Reading changes in a minibinder for a tRNA-specific adenosine deaminase

The target is a tRNA-specific adenosine deaminase from unclassified Bdellovibrionales, possibly one domain of the protein.

Target sequence: MNSDFYYMQLALKEAQTAYSINEVPVGVVVVDSKNLIICKSHNVRERNFSIFGHAELDAIDFISKNNKSWRLCDYTFYVTLEPCIMCMAALISARIKRLVFGAYDSKGGAISLGYNFSKDHRLNHSFPIVGGLIEDDCGALLRDFFKSKRK

Starting design: MEPENVRLFNELIKQFREEDMEYISRIYDVLMEMKDAEEARRLLEEMIREGVSAEEALRRLEEAKRRE

Computed backbone of the complex, before any changes:
């Protein structure tokens, strides 16, 4: 079971954990070139009182410190929501191997807003992206979360 | 994989059950390895219209990949 589909399901489980702790339900799973899960992460911005409490950034920081290297060239990131501009810039800076994401984010997603830095020829790094994988499941969790905040 | 084929994959797997998870993962892998995105699109659309099983979807995609 080494497919992007499997790892996105695991990222969705991490997003459900964020939901259960009243955080925006975004989950991340990071896999190395040998298909080993290196990191599972979820959103913790409210609990940590930090704009940097994004699942992607926590994963980058964790792996970088464990590897004692800022380069994450062997890692595929699975994220339940299209990365925002801040997180996309971090993924590019970390030199990741590949990105797979779930729900598109028309309001805050870097690609949806037209800032797809991974394809900007002026930058010295790019990576393949698969977007929309299980987007209905990922999107439904987000919609349910924000709906629950309006009651 | 082309964004349209990702959407069609998402639509196709709606007709499958949780017990089909291993087939679904293998279907995804074949789609990622196929070089002919238009053939993949046509097969996905056909299988959605026909309501095929996960096993049959995998069989058709593996056959198409072998012909590449």

The 68-residue binder sits with two helices against the target's N-terminal end and its stretch from V130 to D136. From helix 1, binder V6, F9 and I13 provide nonpolar contact, N10 hydrogen-bonds to the target backbone, and K14 forms a salt bridge. Helix 2 presents M21, I24, S25, Y28, D29 and M32.

Every structure and every shift in binding described here comes from computation, not measurement. Each variant is built from the working design, the best one so far, and compared with it.

1. What follows from S to E at position 25 and D to M at position 29, both in helix 2? Prediction: Computed binding goes up. Binder S25 hydrogen-bonds only to target S3, whereas E25 keeps that bond, reaches the backbone of target S3 and Y6, and lies against F5 and Y6. Binder M29 extends the old contact with target S3 to M1 and N2. A carboxylate suits exposed backbone NH groups at the start of a helix, so either change could help. Both join the working design.

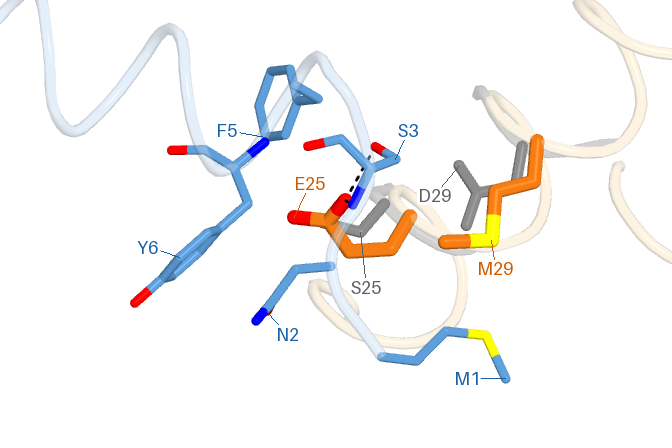
S to E at 25 and D to M at 29 near target M1, N2, S3, F5 and Y6, with old side chains gray, new ones orange and target residues blue. Each close-up shows one of several predicted models, with close polar atoms joined by dashes; some don't hold up in repeat predictions, and the text doesn't count them.

2. How does V to M at position 6, in helix 1, fare? Prediction: Predicted binding is much weaker. Both side chains touch target G132 and L133, although binder M32 now loses target V130. These contacts do not explain so large a drop; perhaps compact valine fits this spot better than a long, flexible chain. V6 stays.

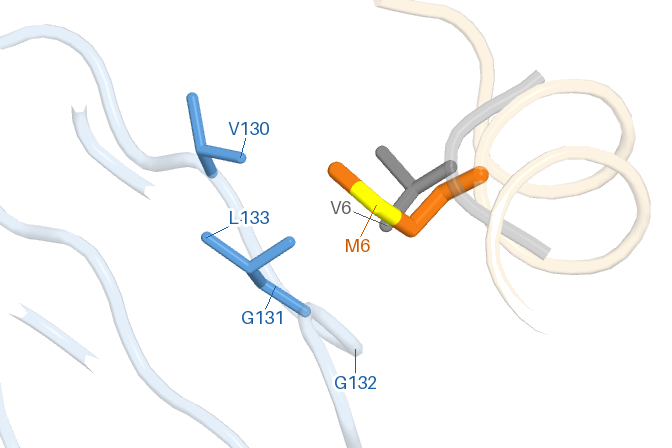
V to M at 6, with target V130, G131, G132 and L133.

3. What about F to S at position 9 with K to N at position 14, both in helix 1? Prediction: The pair is predicted to be severely damaging, and the binder cannot be placed reliably. Serine lacks the ring that binder F9 sets against target F5 and L133, and asparagine lacks the charge that pairs K14 with target D136. Either loss could matter, and neither change is kept.

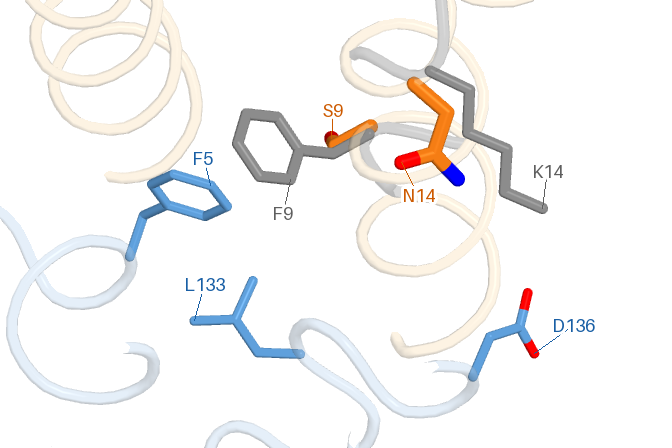
F to S at 9 and K to N at 14, overlaid on the earlier pose, with target F5, L133 and D136.

4. Suppose F to L at position 9 in helix 1 comes with Y to N at position 28 in helix 2? Prediction: Computed binding falls steeply, leaving the pose uncertain. Binder F9 and Y28 both touch target L133, and Y28 also contacts target S3 and hydrogen-bonds to D4. Smaller side chains probably leave this area poorly covered, though their separate effects are unclear here. Both rings stay.

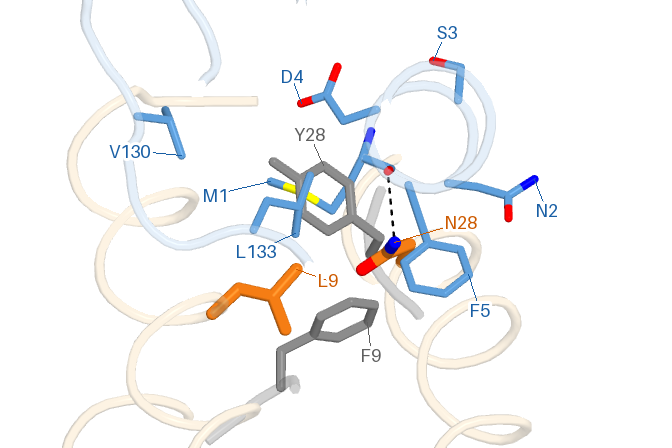
F to L at 9 and Y to N at 28, with target M1 to F5, V130 and L133.

5. What does K to R at position 14, in helix 1, do? Prediction: The change is predicted to be tolerated, with binding about level. Arginine makes the same salt bridge to target D136 as lysine, suggesting that either positive group serves. The working design retains K14.

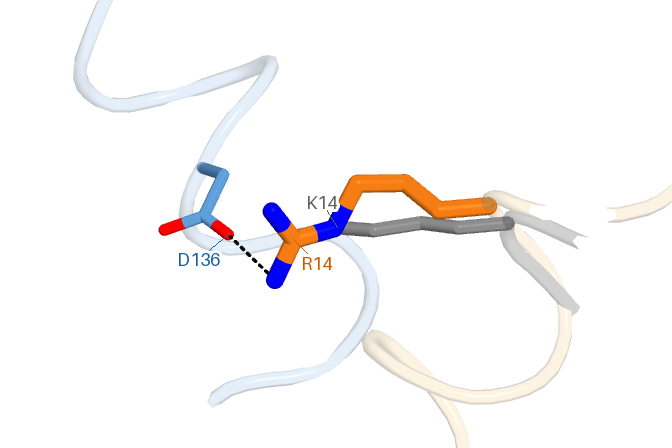
K to R at 14, with target D136.

6. What is the effect of E to K at position 19, in the loop between helices 1 and 2? Prediction: The change is predicted to be advantageous. Neither side chain has a lasting contact with the target, so the contacts offer no explanation. Lysine might ease repulsion within an acidic stretch of the binder, but that is conjecture. K19 is carried forward.

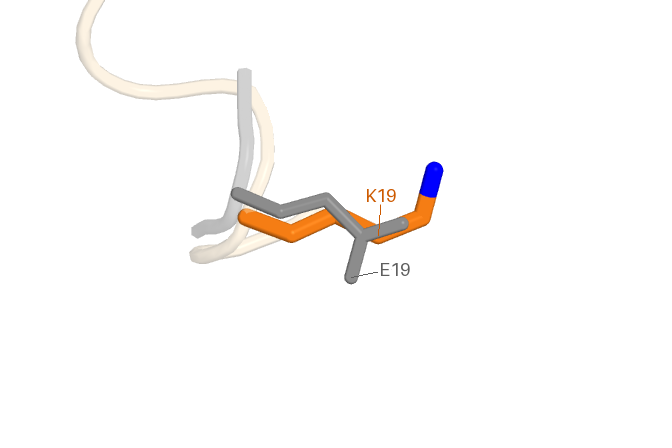
E to K at 19, with no target residue near enough to draw.

7. How does Q to R at position 15, in helix 1, compare? Prediction: Computed binding is essentially unchanged. Neither glutamine nor arginine consistently reaches the target, and the added positive charge brings no evident benefit here. Q15 remains.

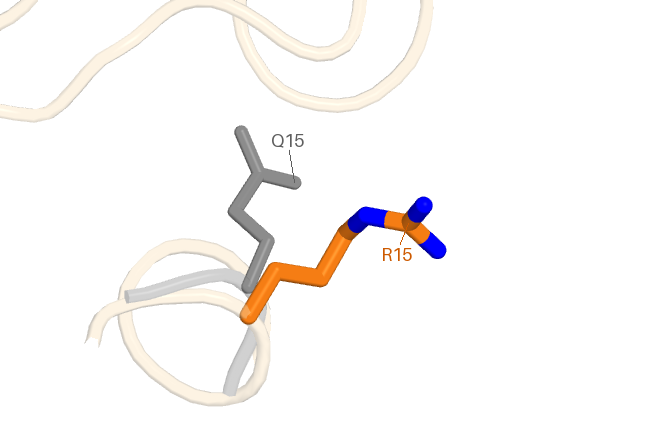
Q to R at 15, with no target residue within drawing range.

8. What happens with E to N at position 25, in helix 2? Prediction: Predicted binding holds about steady. Binder N25 preserves the hydrogen bonds to target S3 and to the backbone of S3 and Y6. It rests on S3 instead of F5 and Y6, and binder M32 slips away from target V130. Hydrogen bonding therefore seems more important at 25 than negative charge. E25 is retained.

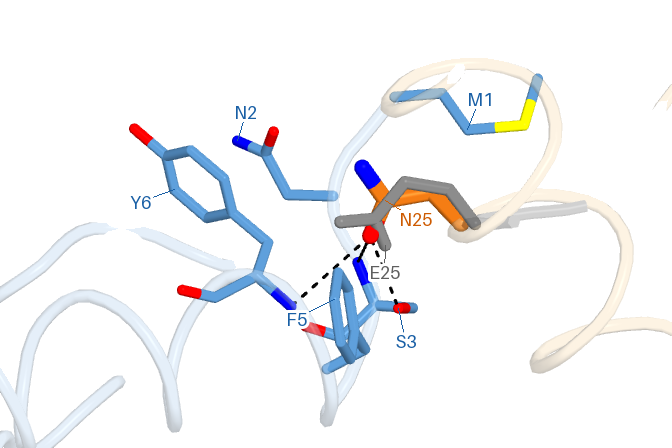
E to N at 25, with target M1, N2, S3, F5 and Y6.

9. What comes of K to R at position 14 in helix 1 plus M to E at position 32 in helix 2? Prediction: Computed binding goes down sharply. Binder R14 still pairs with target D136, but E32 trades methionine's contact with target V130 for a negative charge near target D4. Binder E25 also loses its bonds to target S3 and the Y6 backbone. Since R14 alone is neutral, E32 is the likely cause, plausibly through repulsion. Neither change is adopted.

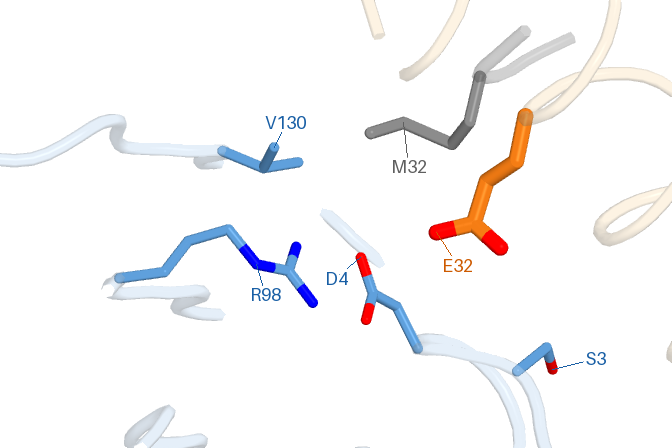
M to E at 32, with target S3, D4, R98 and V130.

10. What does Y to R at position 28, in helix 2, bring? Prediction: It is predicted to be highly damaging, and no dependable pose emerges. Binder Y28 lies against target S3, D4 and L133 while hydrogen-bonding to D4. Arginine could in principle pair with that aspartate, but apparently cannot replace the flat, hydroxyl-bearing ring. Y28 stays.

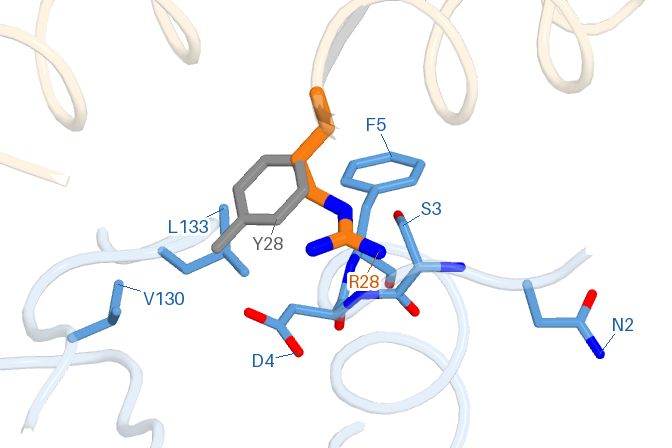
Y to R at 28, overlaid on the earlier pose, with target N2 to F5, V130 and L133.

11. How do I to K at position 24 and E to I at position 25, neighbors in helix 2, fare together? Prediction: Predicted binding is far weaker, with the binder's placement unresolved. Lysine brings a charge where binder I24 meets the ring of target F5, and isoleucine cannot make the side-chain hydrogen bonds of E25. Either mismatch could be responsible, and both changes are dropped.

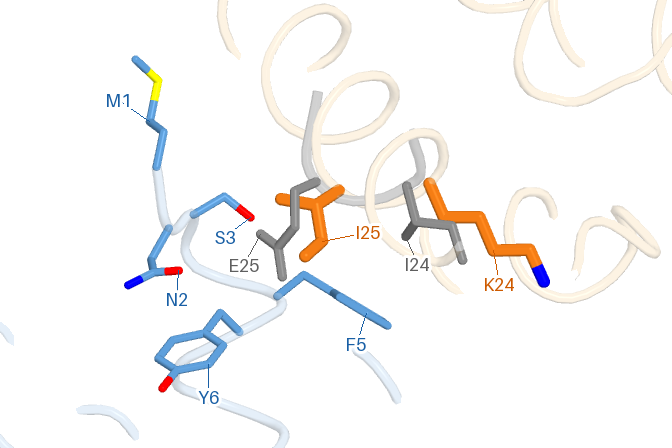
I to K at 24 and E to I at 25, overlaid on the earlier pose, with target M1, N2, S3, F5 and Y6.

12. What about M to Q at position 21 with E to M at position 25, both in helix 2? Prediction: Computed binding drops a long way. Binder Q21 maintains contact with target F5 and adds a hydrogen bond to Q9. Binder M25 touches target M1 and Y6 but gives up the hydrogen bonds to S3 and Y6. That loss is a plausible cause, although the changes are not tested separately. Neither is kept.

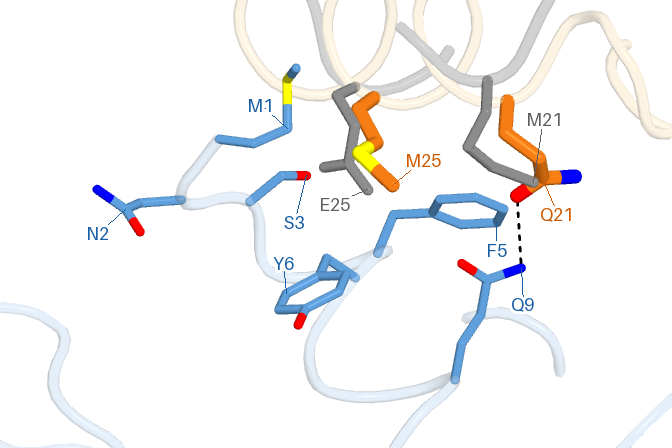
M to Q at 21 and E to M at 25, with target M1, N2, S3, F5, Y6 and Q9.

13. What results from F to L at position 9, in helix 1, by itself? Prediction: Predicted binding is much weaker, and the pose becomes unreliable. Leucine is hydrophobic too, but probably cannot span target F5 and L133 as the phenylalanine ring does. This change alone could account for variant 4. F9 remains.

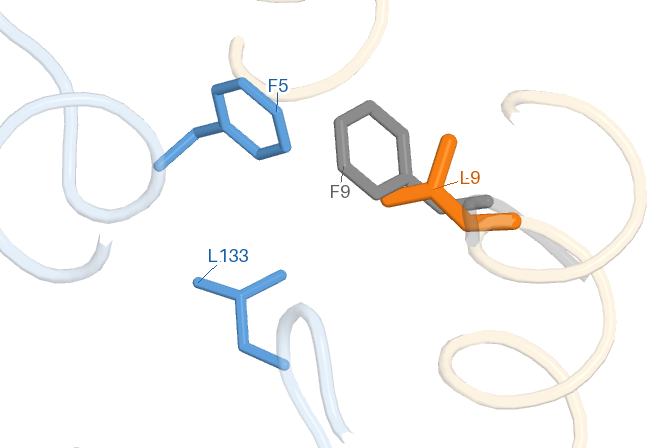
F to L at 9, with target F5 and L133.

14. And Y to F at position 28, in helix 2? Prediction: The change is predicted to be very damaging, with no well-defined placement on the target. Phenylalanine preserves the ring and removes only the hydroxyl, which points to the hydrogen bond with target D4 as important. Together with variant 10, this suggests a need for tyrosine's particular shape and polar tip. Y28 is retained.

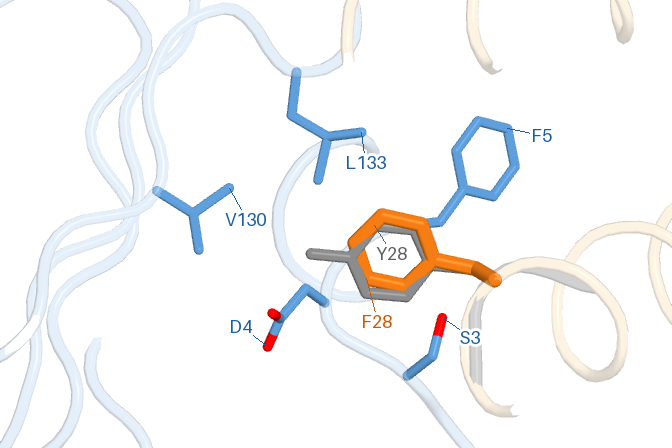
Y to F at 28, overlaid on the earlier pose, with target S3, D4, F5, V130 and L133.

15. What follows from M to D at position 29, restoring the starting residue in helix 2? Prediction: Computed binding goes down. Binder M29 rests on target M1 and S3, while D29 only grazes S3. Binder E25 also loses its hydrogen bonds to target S3 and its contact with F5. Methionine thus appears to contribute in its own right, perhaps partly by steadying E25, and it stays.

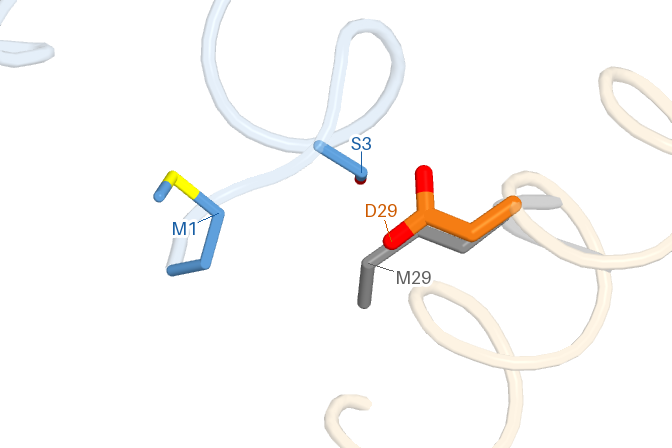
M to D at 29, with target M1 and S3.

16. How does M to A at position 21, in helix 2, turn out? Prediction: Predicted binding is stronger. Binder M21 touches target F5, whereas A21 makes no persistent target contact, so the contacts do not account for the gain. Alanine may favor the helix or relieve crowding. A21 enters the working design.

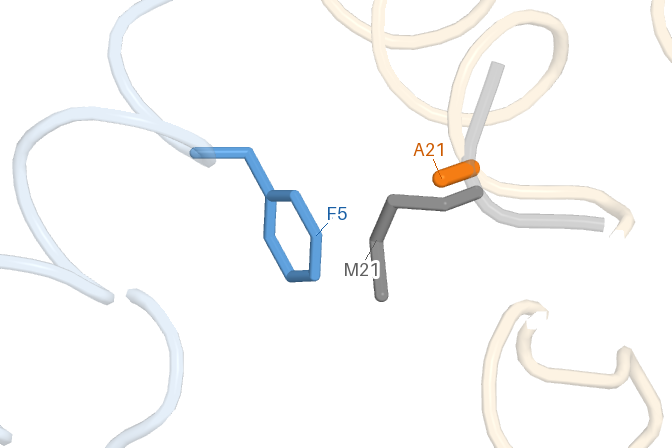
M to A at 21, with target F5.

17. What do E to K at position 25 and M to H at position 32, both in helix 2, produce? Prediction: Computed binding falls heavily, and the pose is left in doubt. Lysine cannot accept backbone hydrogen bonds as binder E25 does, and histidine is more polar and rigid than the methionine touching target V130. Their shares of the loss are unknown, and neither is adopted.

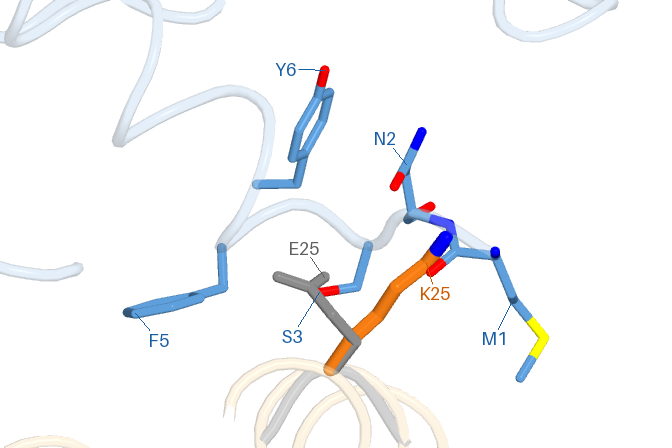
E to K at 25, overlaid on the earlier pose, with target M1, N2, S3, F5 and Y6.

The best design overall is variant 16, carrying K19, A21, E25 and M29. Its predicted binding is much stronger than that of the starting design, and its interface is modelled with confidence.

Final design: MEPENVRLFNELIKQFREKDAEYIERIYMVLMEMKDAEEARRLLEEMIREGVSAEEALRRLEEAKRRE

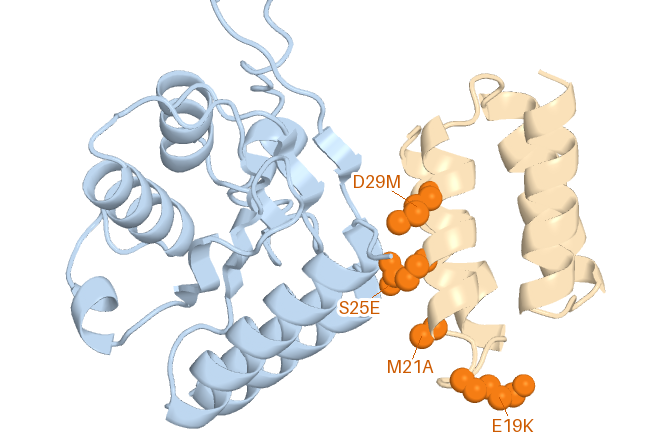
The final complex, with the target pale blue, the binder pale orange and side chains that differ from the start as orange spheres.

Against this target, the predictions favor nonpolar cover over target F5 and L133, with phenylalanine at binder position 9, compact valine at 6, and tyrosine at 28, which also bonds to target D4. Binder I13 and I24 add contact with target F5, and N10 bonds to the backbone of target G132 and I134, though none of these is changed alone.

Near the target's N-terminus, they favor a hydrogen-bond acceptor such as glutamate or asparagine at binder position 25, and methionine at 29. Lysine or arginine at 14 pairs with target D136, while methionine at 32 meets target V130. Lysine at 19 and alanine at 21 improve computed binding without steady target contact.

The predictions argue against methionine at binder position 6, shrinking the ring at 9, replacing tyrosine at 28, and aspartate at 29. A negative charge at 32 also looks unfavorable, as do nonpolar or positive side chains at 25, although these appear only in paired changes.